The target is a CheW-like domain protein from Eubacteriales: MDRLRDSYLLFYLAGFSFLLPLQWVERVSAMSERDPELPLAVGGGMEFPPVETGQPYLIIVRCRDLRFGIGAESVAGLAEIGEERIHGIPEGVMSSHNRYLKAMALLEGEDGGYDPAFVLDPLAMGLE

The starting design is a minibinder of 67 residues: RSLTMEIRWPVRPEQIGTPALAARSDLKILAAYSLLEAELGRVPDSLTADVRIDGDEVVIIVRVEAR

This is the structural model for those sequences.
């Protein structure tokens, strides 16, 4: 049974598309409703853009005993992406700036082209 | 066989040399790699990325090669 393993929340931040496995998404809300005690992700080994740029959405992630928020400029919704469309990060391009990434995918664009998207690793993003 | 992609985006002088610009550049390179791999139809044998500043833009040339 692979009902949830192919489901992702698609959101946009800093001009990039990100995919978060839906099983780890607790809730999406307005950033203005953020609990002040909820830590925001800084990414494992990577700096996200400063929060002052206006990120109106808050994605609350719950992964095992980790709970944190990710600010998003917009949330596109759910995407179903089969494993055959998920590609690992090549070892030759791994760096300290992308260790929070689990994989990549190519989403189908409206004009028949592809839109690259990055699959996030919540365990690497929070408190590794 | 060799495929290339050129990427350009605007940059302000205070952004040059910062960790944030480096992180953004790495994501741009990975996105380009993914598209080039799909066009190539197989895993490339090599990847190179040439990053430079051209006026008020960052310019990246990403090249993949396969035997």
């Amino acid at each position: 049974m692979d009902r949830l393993r192919d489901s992702y929340l698609l959101f946009y931040l800093a001009g990039f598309s990100f995919l978060l496995p839906l099983q780890w998404v607790e809730r999406v809300s307005a950033m203005s409703e953020r609990d002040p005690e909820l830590p925001l992700a800084v990414g494992g080994g990577m700096e996200f853009p400063p929060v002052e740029t206006g990120q109106p959405y808050l994605i609350i992630v719950r992964c095992r005993d980790l709970r944190f928020g990710i600010g998003a400029e917009s949330v596109a919704g759910l995407a179903e992406i089969g494993e055959e469309r998920i590609h690992g990060i090549p070892e030759g391009v791994m760096s300290s700036h992308n260790r929070y990434l689990k994989a990549m995918a190519l989403l189908e664009g409206e004009d028949g082209g592809y839109d690259p998207a990055f699959v996030l690793d919540p365990l690497a993003m929070g408190l590794e | 066989r060799s495929l290339t992609m050129e990427i350009r985006w605007p940059v302000r002088p205070e952004q040059i040399g910062t960790p944030a610009l480096a992180a953004r550049s790495d994501l741009k390179i990975l996105a380009a790699y993914s598209l080039l791999e799909a066009e190539l139809g197989r895993v490339p044998d090599s990847l190179t990325a040439d990053v430079r500043i051209d006026g008020d833009e960052v310019v990246i040339i990403v090249r993949v090669e396969a035997r």

The site combines target strand residues, including Phe16, Met104, Leu106, Tyr114, Pro116 and Phe118, with neighbouring loops. The binder covers it mainly with its first helix. Binder Leu27 lies against target Phe16 and Phe118, Leu30 against target Ile89, Val93, Met104 and Phe118, and Leu35 against target Leu106, Tyr114 and Pro116. Beside this hydrophobic patch, binder Arg24 forms a hydrogen bond to the backbone of target Ala14, and binder Asp26 forms one to target Ser95.

All structures and binding effects described here come from computation, not measurement. Each candidate is made from, and compared with, the best design so far, called the incumbent.

Against the starting design, L27V+L30T is predicted to give a poorer binder. Both leucines of the central patch give way to smaller, β-branched residues, one of them polar, and the candidate cannot be placed reliably on the target. Reduced hydrophobic coverage is a plausible cause, although the two changes cannot be separated. The starting design remains the incumbent.

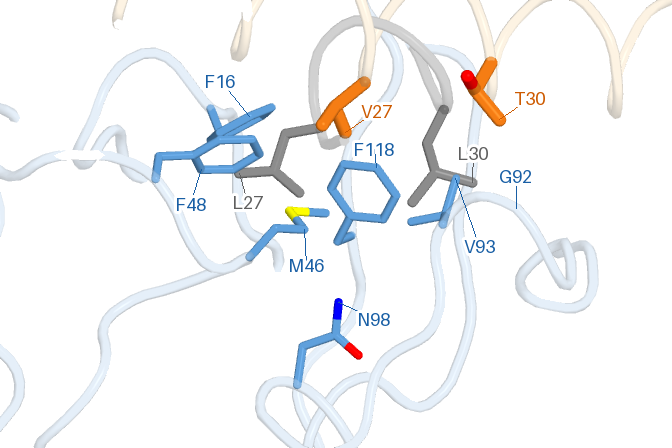
L27V+L30T is shown with old side chains in gray, new ones in orange and target residues, including Phe16, Val93 and Phe118, in blue. Dashes in these pictures mark polar contacts in a single prediction; a bond that most other predictions lack is treated as absent in the text.

With L27Q, predicted binding gets much worse, and the change is dropped. Glutamine puts a polar amide where the binder's leucine meets the rings of target Phe16 and Phe118. No dependable pose emerges, so the likely cost, burying an amide without a good partner, remains an inference.

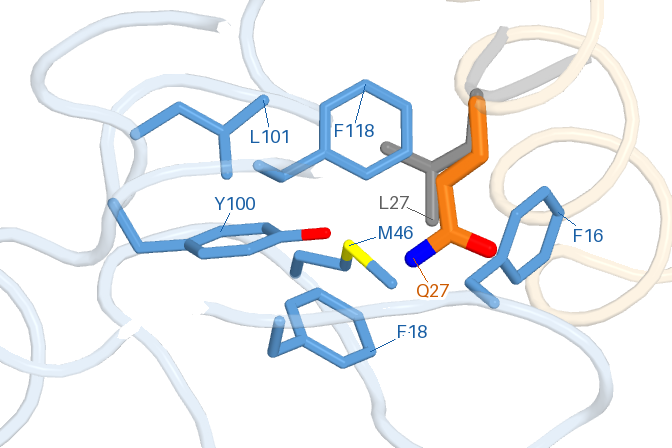
L27Q is laid onto the earlier design's pose, near target Phe16, Phe18, Leu101 and Phe118.

Candidate R24E has a predicted affinity similar to the incumbent's and is not kept. Glutamate loses the hydrogen bond to target Ala14 but stays against Phe16 and reaches Pro49, while binder Ala20 gains contact with target Phe48. The tolerated charge reversal suggests that this helix position does not depend on a positive charge.

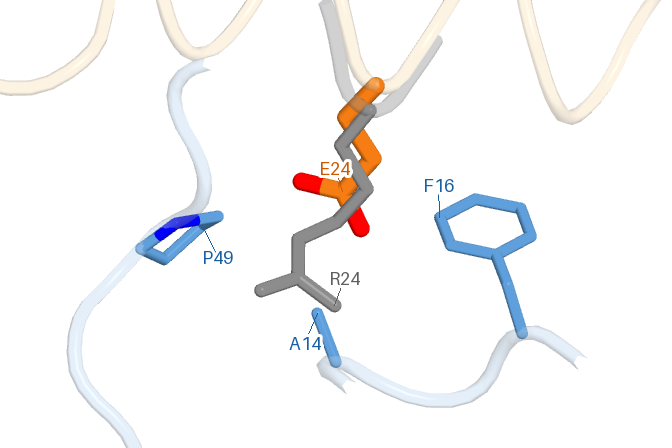
R24E is shown with target Ala14, Phe16 and Pro49.

T18S+A31I, when placed in the incumbent, leaves modelled binding where it was. Binder position 18 lies in a loop and has no lasting target contact with either side chain. In the helix, Ile31 keeps alanine's contact with target Pro116 and adds Phe16 and Phe118. The extra packing brings the pair no net benefit, and neither change is retained.

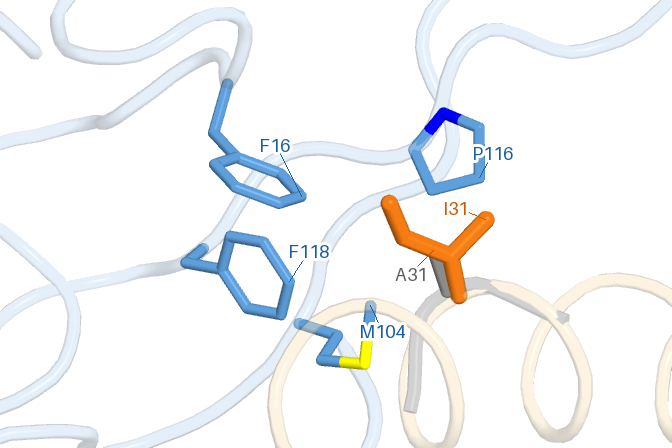
A31I is shown with target Phe16, Met104, Pro116 and Phe118.

Against the incumbent, R24A is predicted to leave binding essentially unchanged, and it is set aside. Alanine gives up the bond to target Ala14 yet touches Phe16 and Pro49, and binder Ser34 picks up target Leu106. As with glutamate, arginine's hydrogen bond appears dispensable.

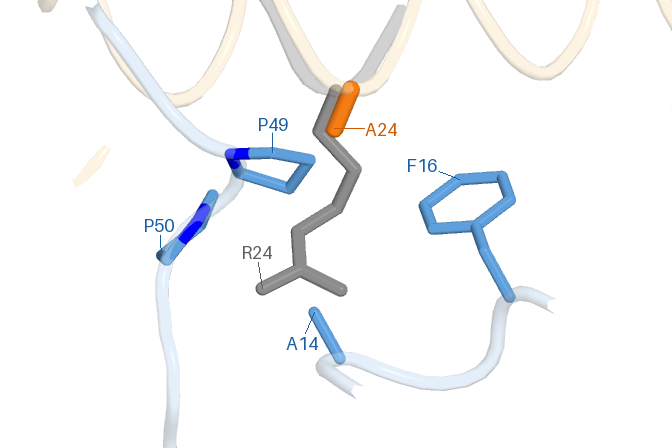
R24A is shown beside target Ala14, Phe16, Pro49 and Pro50.

With L27I, computed binding becomes far weaker, and the incumbent stands. Isoleucine matches leucine in size and hydrophobic character, yet the candidate has no reliable bound arrangement. Shape therefore seems to matter against target Phe16 and Phe118: a branch next to the backbone may fit these rings poorly, and it is also less favorable in a helix.

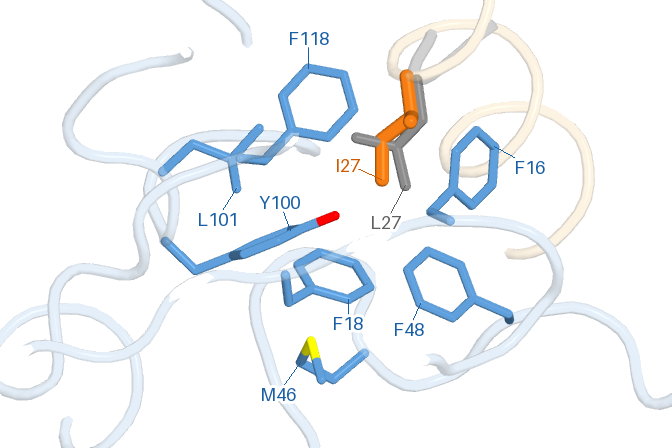
L27I is shown among target Phe16, Phe18, Phe48 and Phe118.

For A22D+L27Y, expected affinity is about level with the incumbent's. Binder Asp22 rests against target His97, which alanine only grazes. Binder Tyr27 keeps target Phe16 and Phe118, extends to Phe18, Phe48 and Leu101, and forms a hydrogen bond to the His97 backbone. A larger ring can thus be accommodated in this pairing, but without advantage, and the pair is not adopted.

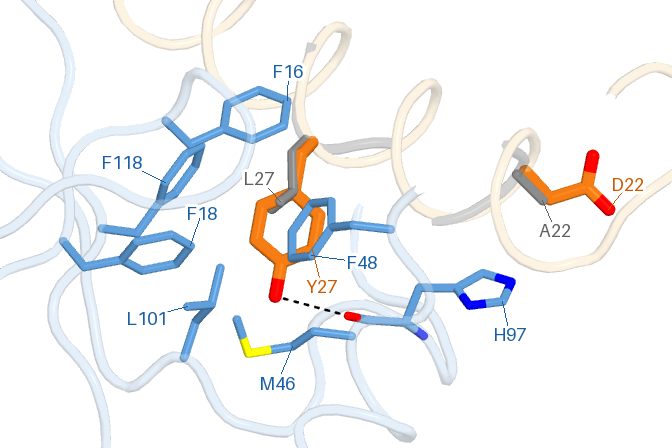
A22D+L27Y is shown with target Phe16, Phe18, Phe48, His97, Leu101 and Phe118.

E37R, when placed in the incumbent, shifts predicted binding strongly for the better. The original glutamate, late in the binder helix, has no persistent target contact, whereas arginine lies against target His87. Binder Tyr33 now also touches that histidine, Ser34 forms a hydrogen bond to it, and Leu30 gains target Pro90. Arginine's long chain and flat guanidinium group suit an imidazole ring and may help seat the helix against this loop. The candidate becomes the incumbent.

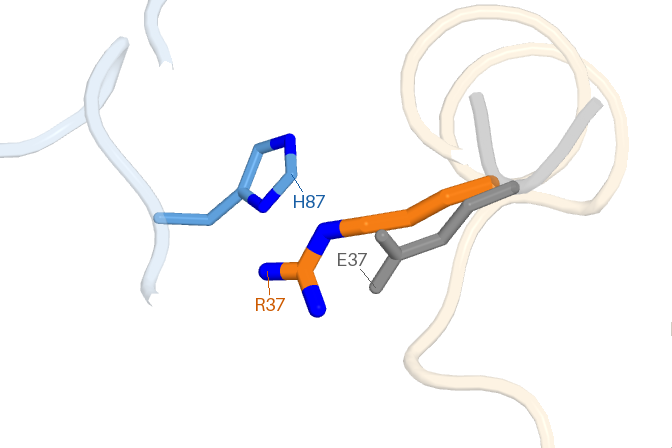
E37R is shown with target His87.

Against this incumbent, R24F+A31L is predicted to give a comparable binder and is not carried forward. Binder Phe24 trades the bond to target Ala14 for contact with Pro49 while keeping Phe16, and binder Leu31 adds target Phe16 to Pro116. Binder Ser34 and Ala38 gain target Pro116 and Tyr114, respectively. Added hydrophobic bulk again brings no net gain.

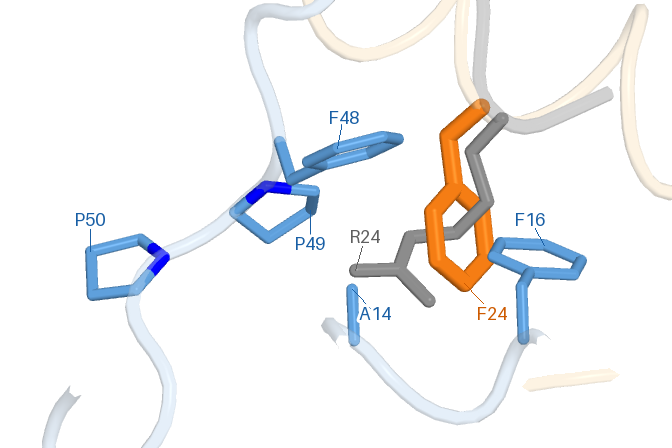
R24F is shown near target Ala14, Phe16, Phe48 and Pro49.

With A31E+A38H, modelled binding gets better, and both changes join E37R in the incumbent. Binder Glu31 reaches target Phe16 and Phe118 as well as Pro116, presumably through its methylene groups. Binder His38 lies against target Leu106 and Tyr114, where alanine only skims Leu106. Similar contacts from Ile31 came with no gain earlier, which makes the histidine ring an attractive explanation, but neither change is tested alone.

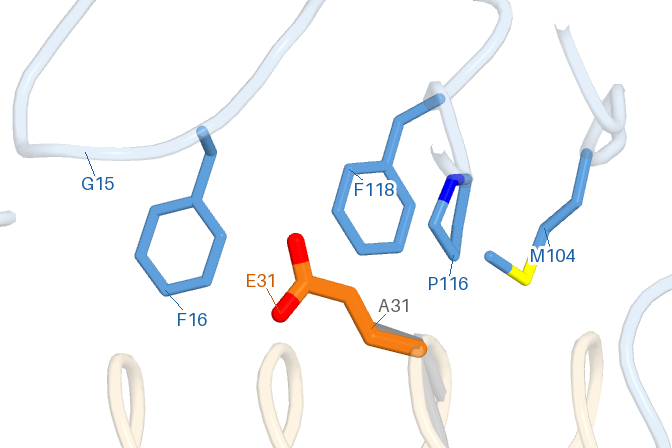
A31E is shown with target Gly15, Phe16, Met104, Pro116 and Phe118.

Candidate D26N+K28T has a far lower predicted affinity than the incumbent and is rejected. Beforehand, binder Asp26 bonds to target Ser95 and binder Lys28 lies along target Phe16; afterwards, the binder's placement is uncertain. A neutral amide may accept the hydrogen bond less well, while threonine is short and less suited to a helix. Either change, or both, could be responsible.

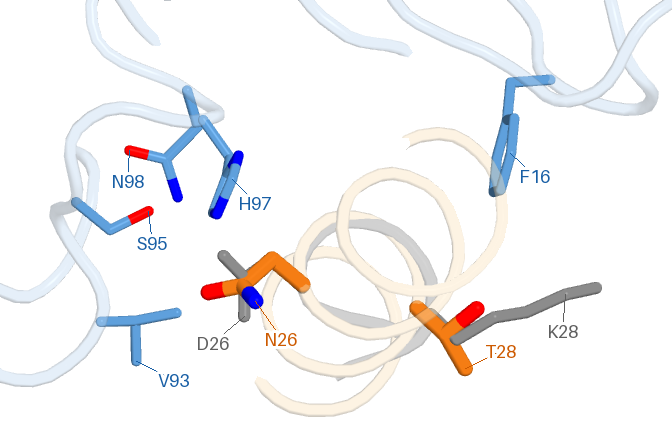
D26N+K28T is laid onto the earlier design's pose, near target Phe16, Ser95, His97 and Asn98.

Q15M, introduced into the incumbent, leaves computed binding where it was. The glutamine in this binder loop only brushes target Pro49, and methionine finds no stable contact. The position seems too peripheral for a hydrophobic side chain to help, and glutamine stays.

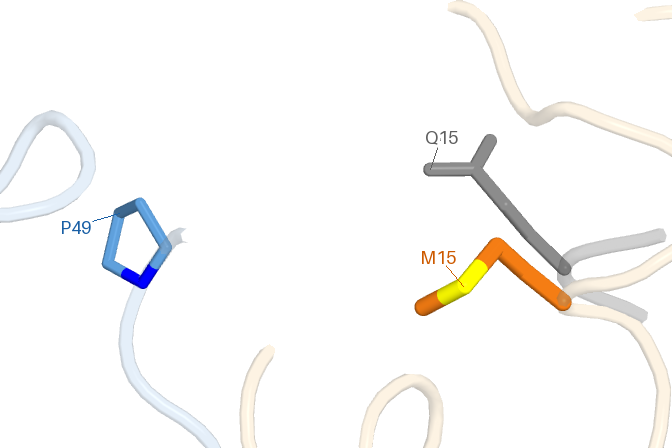
Q15M is shown with target Pro49.

Against the incumbent, W9F+D26E is predicted to make a better binder, and both changes are kept. Binder Glu26 preserves the hydrogen bond to target Ser95 and adds one to Asn98, plausibly because the extra methylene carries the carboxylate further along the loop. Position 9, in the binder's first strand, has no sustained target contact before or after. The contacts point to Glu26, but an effect of Phe9 on the binder's own fold cannot be excluded.

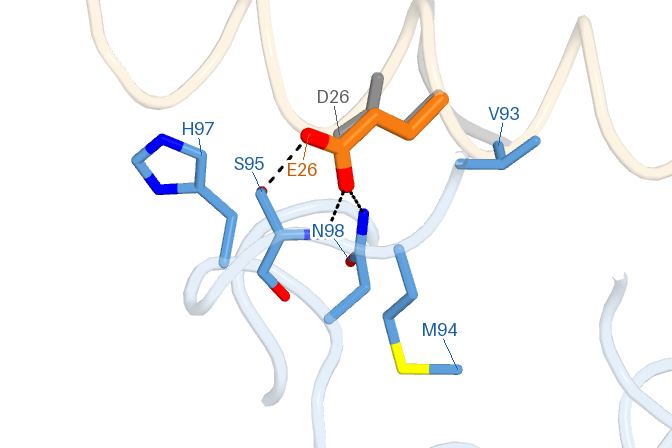
D26E is shown beside target Val93, Ser95, His97 and Asn98.

With A23K+L27F, predicted binding gets worse, and the incumbent is retained. Binder Lys23 keeps alanine's contact with target His97, adds Phe48, and forms hydrogen bonds to Tyr100 and the Gly45 backbone. Binder Phe27 keeps target Phe16 and Phe118, loses Asn98, and adds Phe18, Phe48, Tyr100 and Leu101. These richer contacts do not explain the decline; crowding or the cost of burying a lysine might.

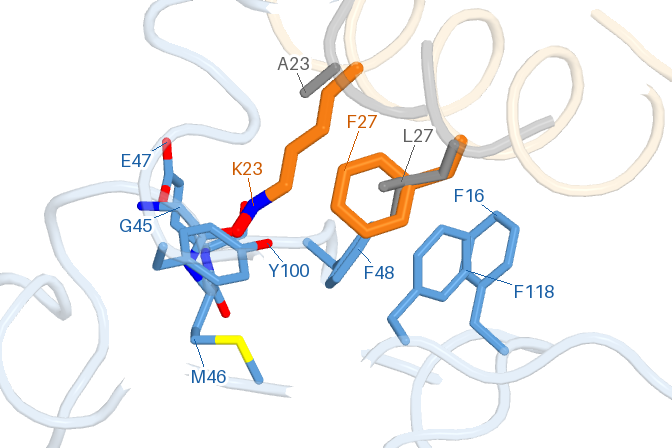
A23K+L27F is shown with target Phe16, Gly45, Phe48, Tyr100 and Phe118.

For R24P, expected affinity is lower than the incumbent's, so arginine stays. Proline touches only target Phe16, losing Phe48, Pro49 and the bond to Ala14, although binder Leu30 gains target Met94. Because other replacements give up that bond without penalty, the likelier cause is proline's ring, which constrains the backbone and may distort the binder helix.

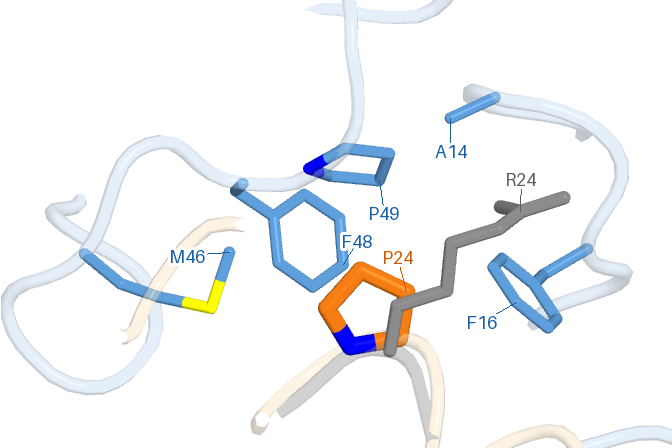
R24P is shown with target Ala14, Phe16, Phe48 and Pro49.

Q15V, when placed in the incumbent, has no clear effect on modelled binding and is not kept. The binder's glutamine makes marginal contact with target Pro50, and valine makes none that persists. This agrees with the methionine result at the same loop position.

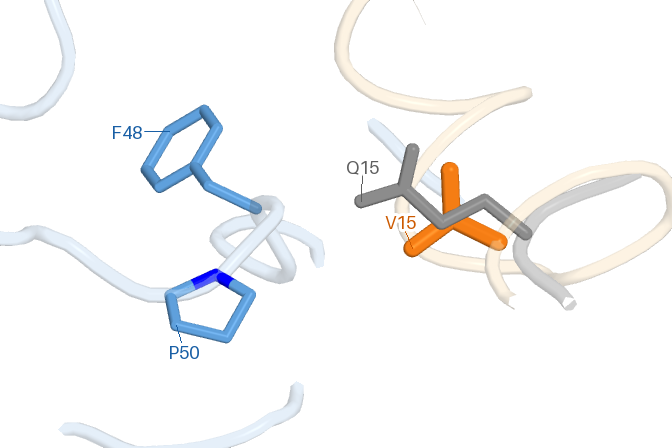
Q15V is shown near target Phe48 and Pro50.

Against the incumbent, Q15D+A20S is predicted to bind about equally well. Binder Asp15 does not engage the target steadily, while Ser20, early in the helix, keeps alanine's contact with target Phe48 and adds Pro49. This edge of the interface appears to tolerate small polar residues without rewarding them, and neither change is adopted.

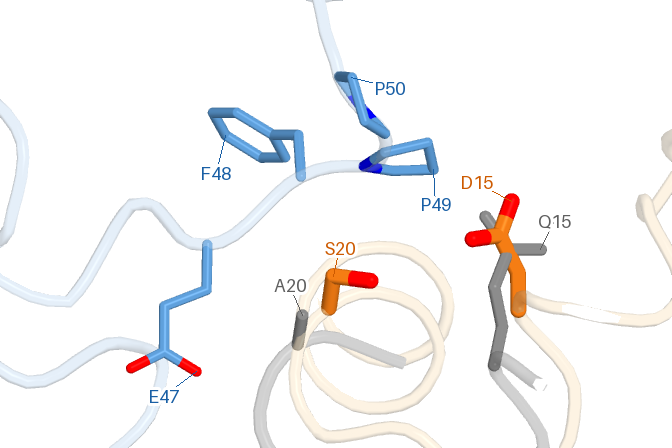
Q15D+A20S is shown with target Glu47, Phe48, Pro49 and Pro50.

With R24A+L27F, computed binding gets worse, and the pair is discarded. Of arginine's target partners, binder Ala24 retains only Pro49. Binder Phe27 again loses target Asn98 and spreads from Phe16 and Phe118 onto Phe18, Phe48, Tyr100 and Leu101. R24A alone is neutral in the starting design, and both candidates carrying Phe27 decline, so a poor fit of that ring is suspected, though not isolated. It lacks the hydroxyl that may have helped Tyr27 through a bond to target His97.

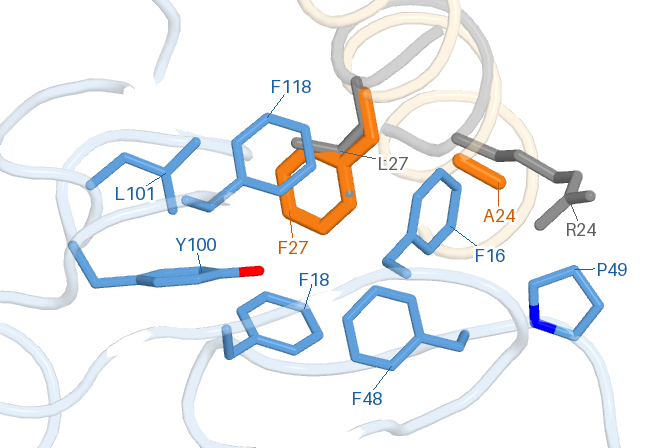
R24A+L27F is shown with target Phe16, Phe18, Phe48, Pro49, Tyr100 and Phe118.

The best design overall carries W9F+D26E+A31E+E37R+A38H. It is predicted to bind far better than the start, with a confidently modelled interface, and has this sequence: RSLTMEIRFPVRPEQIGTPALAARSELKILEAYSLLRHELGRVPDSLTADVRIDGDEVVIIVRVEAR

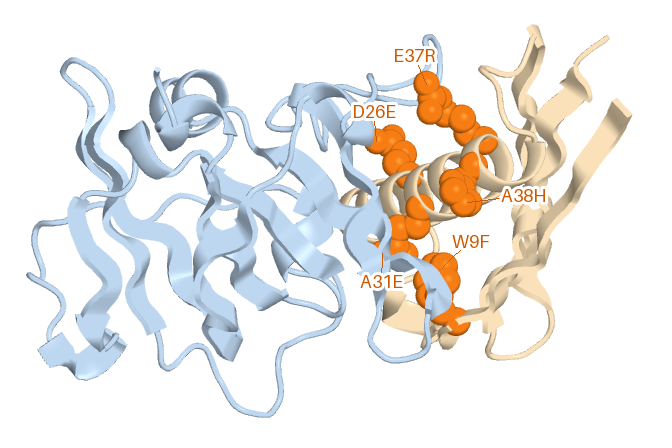
The whole final complex is shown with the target in pale blue, the binder in pale orange and side chains that differ from the start as orange spheres.

For this target, the predictions favor a helix with a hydrophobic centre and polar contacts on its flanks. Binder Leu27 and Leu30 form the centre, over target Phe16, Phe118, Met104 and the loop from Ile89 to Val93, with binder Leu35 against target Tyr114 and Pro116. The clearest single gain comes from arginine at binder position 37, which joins Tyr33 and Ser34 around target His87. Also favored, though only as members of paired changes, are glutamate at binder position 26 to reach target Ser95 and Asn98, glutamate at 31 over target Phe16, Pro116 and Phe118, and histidine at 38 against target Leu106 and Tyr114.

Binder positions 15 and 24 accept varied side chains, apart from proline at 24. Position 27 is much more selective: the predictions argue against glutamine, β-branched residues and probably phenylalanine, while tyrosine only breaks even in the pairing tried. They also disfavor replacing the acid at 26 and the lysine at 28 together with asparagine and threonine. Extra contacts alone do not reliably improve predicted binding, and at the target's aromatic patch no side chain tried does better than leucine.